Shaping a minibinder for a bacterial ABM domain protein

A lone arginine on a loop supplies the only positive charge at this site on a bacterial ABM domain-containing protein. The rest of the site mixes hydrophobic, polar and acidic side chains across helices and loops.

The target sequence: MVPFARHRNACNRFAIEPQSPDDKLGLSARSKGDPVHAVLITFQSSVGLDQLDEPFAAYARGLRDVPGLVSKTWIRDQATFGGFHLFVGRAEADSYLSSQMVADLTANRAFSDFEIRHFEVLERQSL

The starting minibinder, 63 residues long: MTPEEVFEYAKDRGLVENMPDYLPQSDFIARIREELGDVDEEVIKEAYDLLIDAYIAYVHANN

Structure prediction before any mutation:
Amino acid sequence: MVPFARHRNACNRFAIEPQSPDDKLGLSARSKGDPVHAVLITFQSSVGLDQLDEPFAAYARGLRDVPGLVSKTWIRDQATFGGFHLFVGRAEADSYLSSQMVADLTANRAFSDFEIRHFEVLERQSL
Amino acid sequence: MTPEEVFEYAKDRGLVENMPDYLPQSDFIARIREELGDVDEEVIKEAYDLLIDAYIAYVHANN
């Protein structure tokens, strides 16, 4: 099938009859019965985008090593920052949320009012 | 060492004014232990909070 886009910002995507997103980045090695899972994380920042651009780029490079992370769309509205994450399953999302990466994010008190929301992905409608 | 002493060490190395890159708490702990030896982790975490507060104040004062 046409693969799901591999690069969130610069890559063109959609191309084929993607059977599932699990052909991306080794998803075929995972349990195929688990629903794709989404997590929305938002928080407030005491510093602006000018200060966060490079730190968030470094954080994004670290995300390349997060098992089962399919994509993250980074989002911002004024002092609110965050991301919409797709994972191959809930277990992978929970593992990320318990990781040192997230612990370090929440340990920085320039950031506050963290909100974490979980969603099941409606895959048929989301192609 | 006290949190204030660790903070002053980091400040003297320019981490407040020249903190252009995100410095995760875990990386700060590792760096302090490498440079200053066996400092209690909670002391380093408190120093990290002081460093972040000083950075925020620096950013606000220079905007």

Every structure and binding effect here is computed, not measured. Each candidate makes substitutions in the baseline, the best binder so far, and they carry forward only if it becomes the new baseline.

What happens on changing valine 59 to tyrosine? This helix 4 valine rests against the target's Val47 and Gln51.

Result: The candidate ranks far worse. Tyrosine keeps both contacts and hydrogen-bonds to the target's Gly48 backbone, but the pose shifts, suggesting the ring is too bulky.

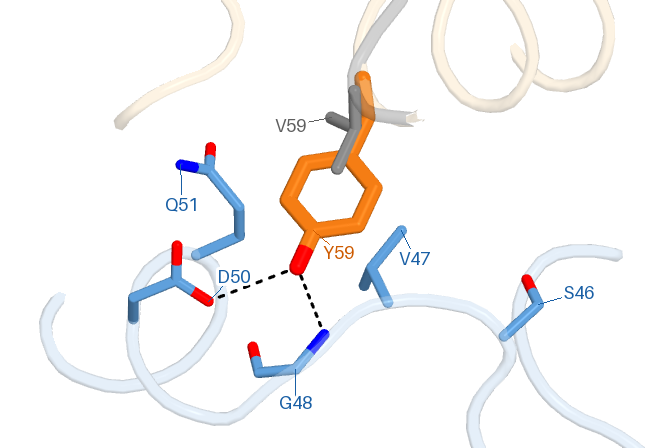
Valine 59 to tyrosine near Val47, Gly48 and Gln51, with the old side chain gray, the new one orange and target residues blue. The close-ups each come from a single predicted structure, whose polar contacts are dashed; only those that persist from model to model count as bonds in the text.

What about proline 3 to alanine with proline 24 to tryptophan? The first, in helix 1, has no steady target contact; the second, in a loop, touches target Asp104.

Result: The modelled interface improves, making this the baseline. Binder Ala3 stays uninvolved, while Trp24 nestles among the target's Pro55, Phe56, Tyr59, Asp104, Leu105 and Phe111 and hydrogen-bonds to the Pro55 backbone. Covering this largely hydrophobic patch probably explains the gain, though neither substitution is tested alone.

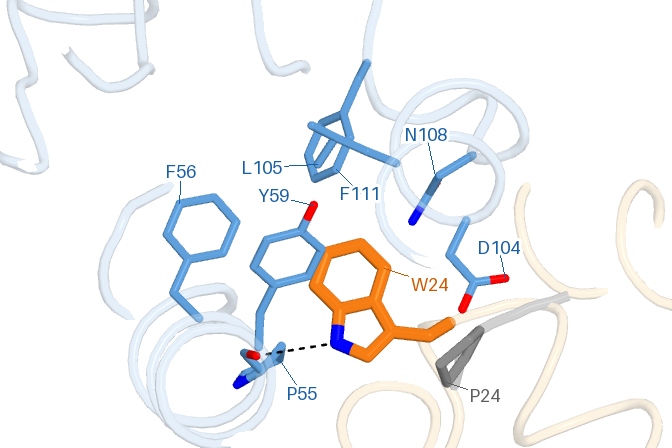
Proline 24 to tryptophan near target Pro55, Phe56, Tyr59 and Phe111.

How does glutamine 25 to arginine fare? This helix 3 glutamine leans on target Ala107.

Result: The ranking is about level. Arginine keeps that contact, and binder Tyr48 gains a hydrogen bond to target Asn108 without evident benefit.

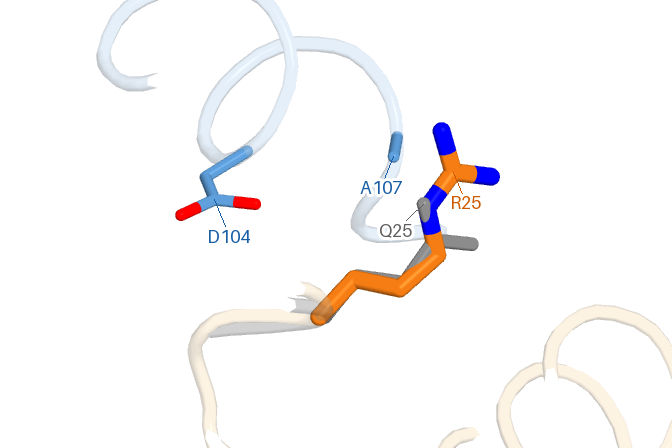
Glutamine 25 to arginine near target Asp104 and Ala107.

What does leucine 23 to phenylalanine do? In helix 2, the leucine touches target Pro55, and its backbone hydrogen-bonds to target Asn108.

Result: This candidate outperforms the baseline in silico and replaces it. Phenylalanine keeps both interactions and adds packing against the target's Leu52, Asn108 and Phe111, likely filling hydrophobic space that leucine leaves open. Binder Tyr48 also hydrogen-bonds to Asn108.

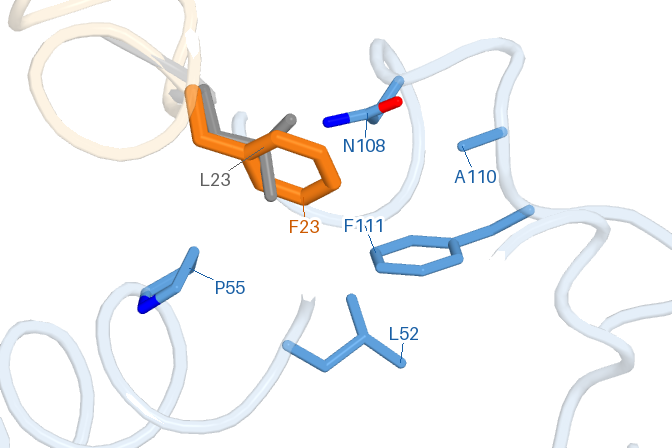
Leucine 23 to phenylalanine near target Leu52, Pro55 and Phe111.

What follows from aspartate 12 to glutamate plus histidine 60 to glutamine? The helix 1 aspartate has no steady partner; the helix 4 histidine hydrogen-bonds to the target's Ser46 backbone.

Result: Predicted binding is essentially unchanged. Binder Glu12 finds no partner and Gln60 only grazes Ser46, so that hydrogen bond seems dispensable.

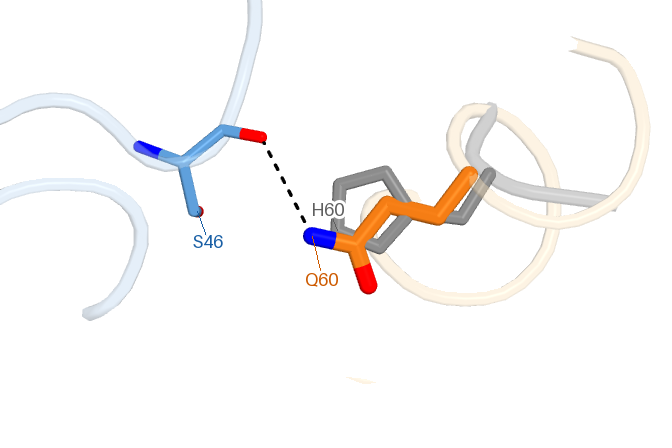
Histidine 60 to glutamine beside target Ser46.

How about proline 20 to alanine, phenylalanine 23 to leucine, glutamine 25 to valine and valine 59 to glutamate? On the target, the helix 2 proline touches Pro55, the phenylalanine the Leu52 and Phe111 patch, the glutamine Ala107, and the valine Val47 and Gln51.

Result: The modelled interface deteriorates sharply. These positions lose their contacts with target Leu52, Phe111, Ala107 and Val47, and binder Ser26 stops hydrogen-bonding to target Asp104. Reduced hydrophobic packing probably contributes, but no single substitution can be blamed.

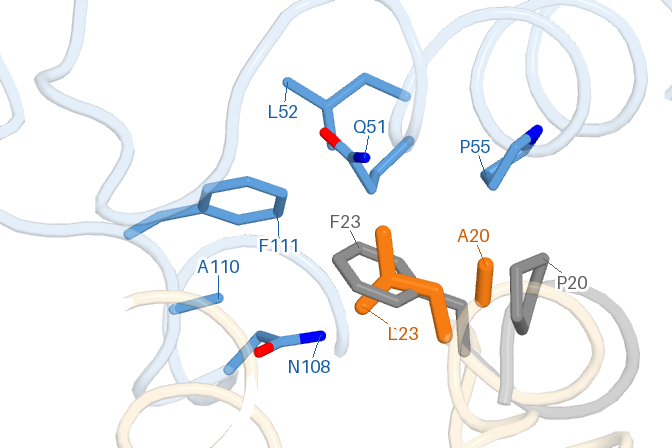
Phenylalanine 23 to leucine and proline 20 to alanine near target Leu52, Pro55 and Phe111.

What comes of glutamine 25 to tyrosine, tyrosine 48 to asparagine, aspartate 49 to serine and tyrosine 55 to glutamine? The originals, the last three in helix 4, contact target Ala107, Asn108, Arg109 and Gln51, respectively.

Result: A much weaker binder is expected, and no reliable pose emerges. Disturbing so many contacts together may leave too little to position it.

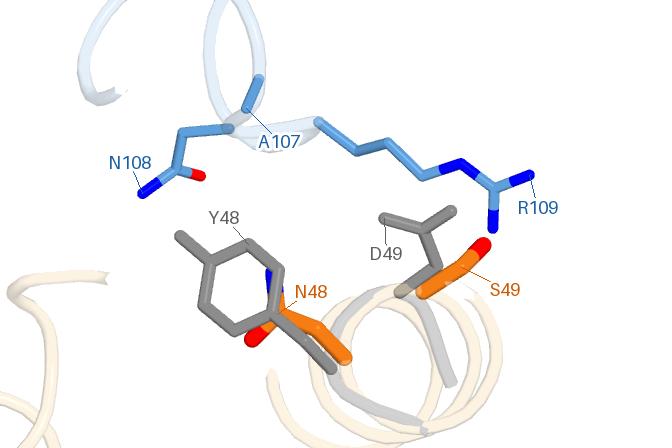
Aspartate 49 to serine and tyrosine 48 to asparagine, overlaid on the baseline pose near target Asn108 and Arg109.

Does tyrosine 55 to tryptophan make a difference? The tyrosine lies against target Gln51.

Result: It is expected to neither help nor hurt. Tryptophan keeps Gln51 and also reaches target Val47, so a larger ring seems merely tolerated.

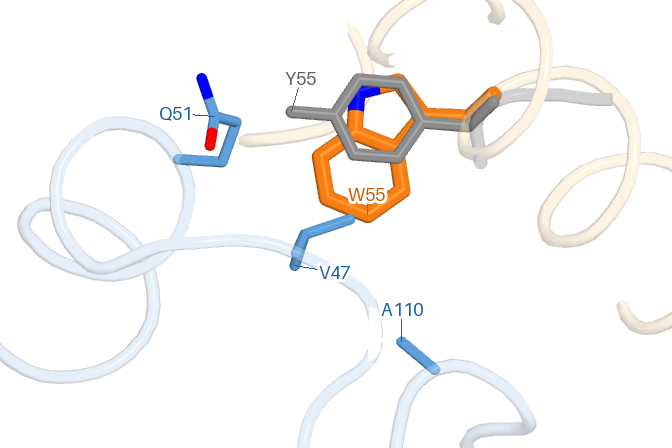
Tyrosine 55 to tryptophan near target Val47 and Gln51.

What about tryptophan 24 to tyrosine, serine 26 to aspartate, aspartate 49 to tyrosine and aspartate 53 to glutamate? The tryptophan covers the target's aromatic patch, the helix 3 serine hydrogen-bonds to target Asp104, and both aspartates meet target Arg109.

Result: The candidate underperforms badly in silico and cannot be placed with confidence. A smaller ring and an acid facing Asp104 are plausible causes, though neither is isolated.

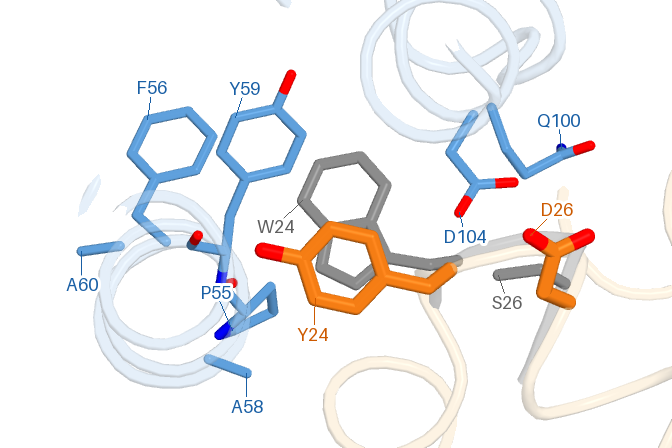
Tryptophan 24 to tyrosine and serine 26 to aspartate, overlaid on the baseline pose near target Phe56, Tyr59 and Asp104.

How does tyrosine 48 to leucine compare? The tyrosine hydrogen-bonds to target Asn108.

Result: It ranks worse. Leucine makes no lasting contact, and binder Ser26 loses its hydrogen bonds to target Asp104. The tyrosine may steady the neighbouring interface as well as making its own bond.

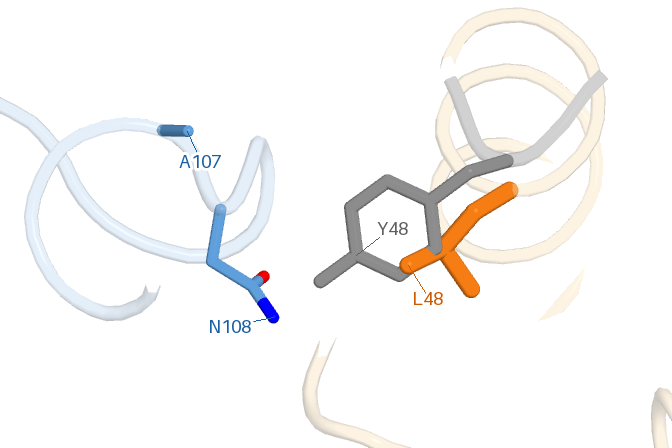
Tyrosine 48 to leucine near target Ala107 and Asn108.

What does glutamine 25 to arginine do now that the binder carries Phe23? The glutamine still touches target Ala107.

Result: Again the ranking hardly moves. Arginine rests on the same alanine, apparently finding no partner for its charge.

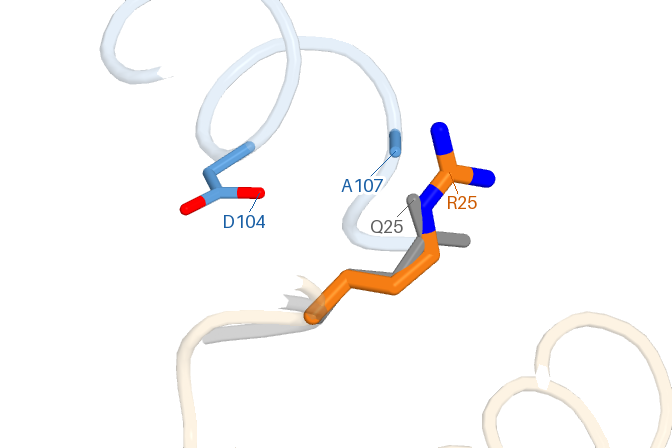
Glutamine 25 to arginine beside target Asp104 and Ala107.

And isoleucine 52 to lysine? This helix 4 isoleucine sits against target Arg109.

Result: The substitution is expected to hurt greatly. Lysine contacts target Asn108 instead, and binder Tyr48 loses its hydrogen bond there. Repulsion from the positive arginine is a likely reason.

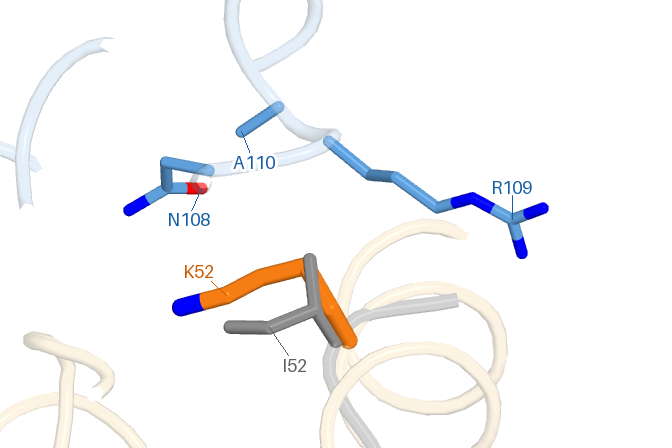
Isoleucine 52 to lysine near target Asn108, Arg109 and Ala110.

What happens with tryptophan 24 to isoleucine, tyrosine 48 to threonine, tyrosine 55 to leucine and isoleucine 56 to leucine? The originals meet the target's aromatic patch, Asn108, Gln51 and Ala110, respectively.

Result: This combination ranks far worse, with no dependable pose. Removing three aromatic side chains probably strips away too much packing surface.

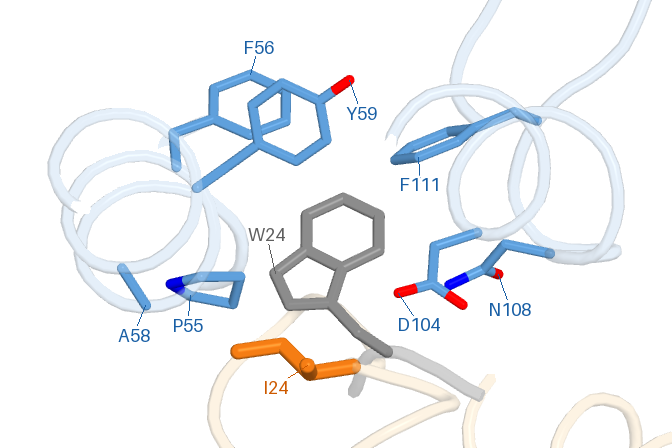
Tryptophan 24 to isoleucine, overlaid on the baseline pose near target Phe56, Tyr59 and Phe111.

How do aspartate 49 to glutamate and histidine 60 to asparagine fare together? The aspartate touches target Arg109, and the histidine bonds to the target's Ser46 backbone.

Result: The pair underperforms by a wide margin in silico. Binder Glu49 gains a salt bridge to Arg109, but Asn60 only brushes Ser46, and binder Val59 leaves target Val47. The contacts do not fully explain the drop, since glutamine loses the same Ser46 bond harmlessly.

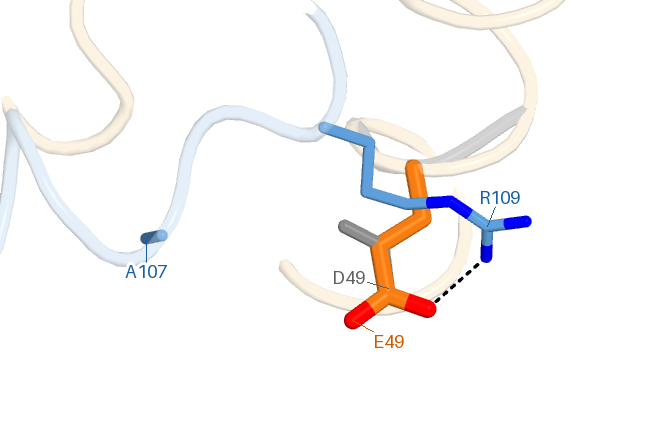
Aspartate 49 to glutamate near target Ala107 and Arg109.

What about aspartate 49 to alanine with aspartate 53 to histidine? The first lies against target Arg109; the second forms a salt bridge with it.

Result: The modelled interface deteriorates severely. Alanine scarcely reaches the arginine, and histidine touches it without a salt bridge. Lost charge pairing is the likely cause, though the two effects cannot be separated.

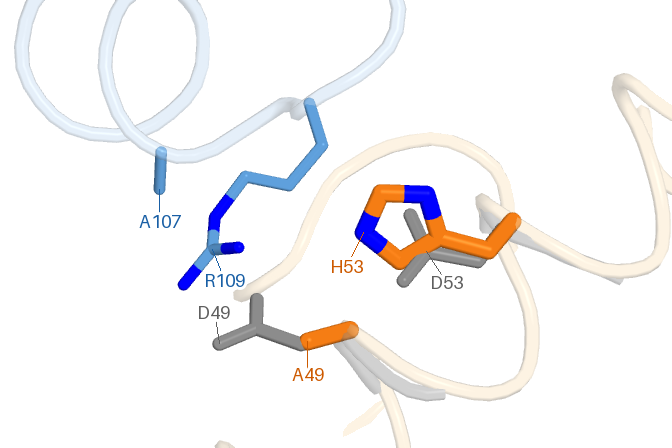
Aspartate 49 to alanine and aspartate 53 to histidine near target Arg109.

What follows from aspartate 12 to glutamate, valine 16 to leucine, proline 20 to alanine and aspartate 49 to asparagine? The first two have no steady target contact, while the others touch target Pro55 and Arg109, respectively.

Result: This is expected to be a stronger binder and becomes the baseline. Binder Ala20 now touches target Glu54 as well as Pro55, Asn49 retains the arginine contact, and positions 12 and 16 stay uninvolved. Position 49 apparently needs no charge, but the gain cannot be assigned to one substitution.

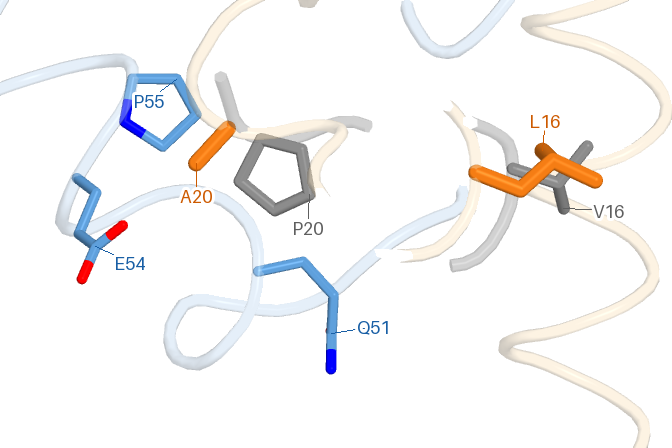
Proline 20 to alanine and valine 16 to leucine, with target Gln51, Glu54 and Pro55.

What does isoleucine 56 to tyrosine do? This helix 4 isoleucine rests on target Ala110.

Result: It ranks far worse. Tyrosine meets target Ser46 and Val47 instead, and binder Phe23 loses its backbone hydrogen bond. Binder Ile52 and Val59 also part from target Arg109 and Val47, suggesting that the ring wedges the surfaces apart.

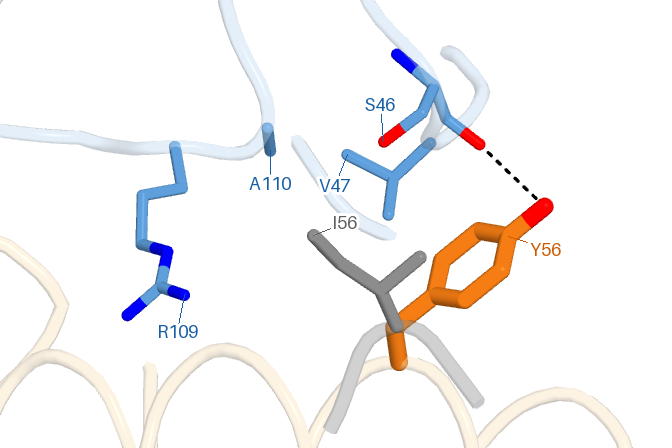
Isoleucine 56 to tyrosine near target Ser46, Val47 and Ala110.

The best design overall ranks far better than the start and has a confidently predicted interface. It carries Ala3, Glu12, Leu16, Ala20, Phe23, Trp24 and Asn49.

Its sequence: MTAEEVFEYAKERGLLENMADYFWQSDFIARIREELGDVDEEVIKEAYNLLIDAYIAYVHANN

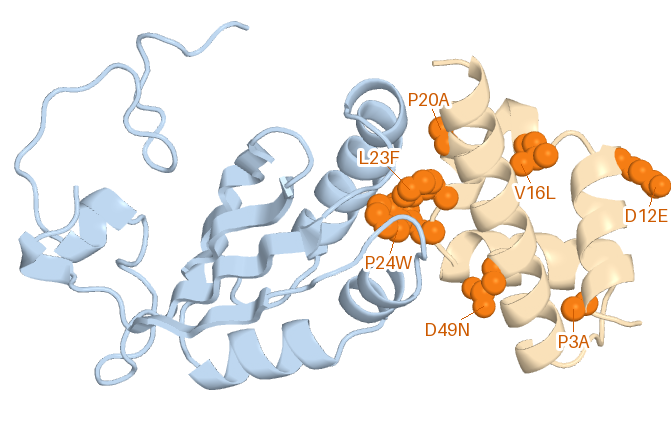
The final complex, with the target pale blue, the binder pale orange and side chains that differ from the start as orange spheres.

Against this target, the predictions favor large aromatics at binder positions 23 and 24: phenylalanine against the target's Leu52 and Phe111, and tryptophan across its Pro55, Phe56, Tyr59 and Leu105. Nearby, they favor hydrogen bonds from binder Ser26 to target Asp104 and from binder Tyr48 to target Asn108. Around the target's Arg109, the preferred arrangement is an acid at binder position 53 and a hydrophobic residue at 52, with neutral asparagine acceptable at 49.

Along helix 4, the predictions favor compact, branched hydrophobic side chains at 56 and 59, while 55 accepts either tyrosine or tryptophan. They argue against bulky rings at 56 and 59, a positive charge at 52, removing both acids beside the arginine, and shrinking the aromatics at 23, 24 or 48.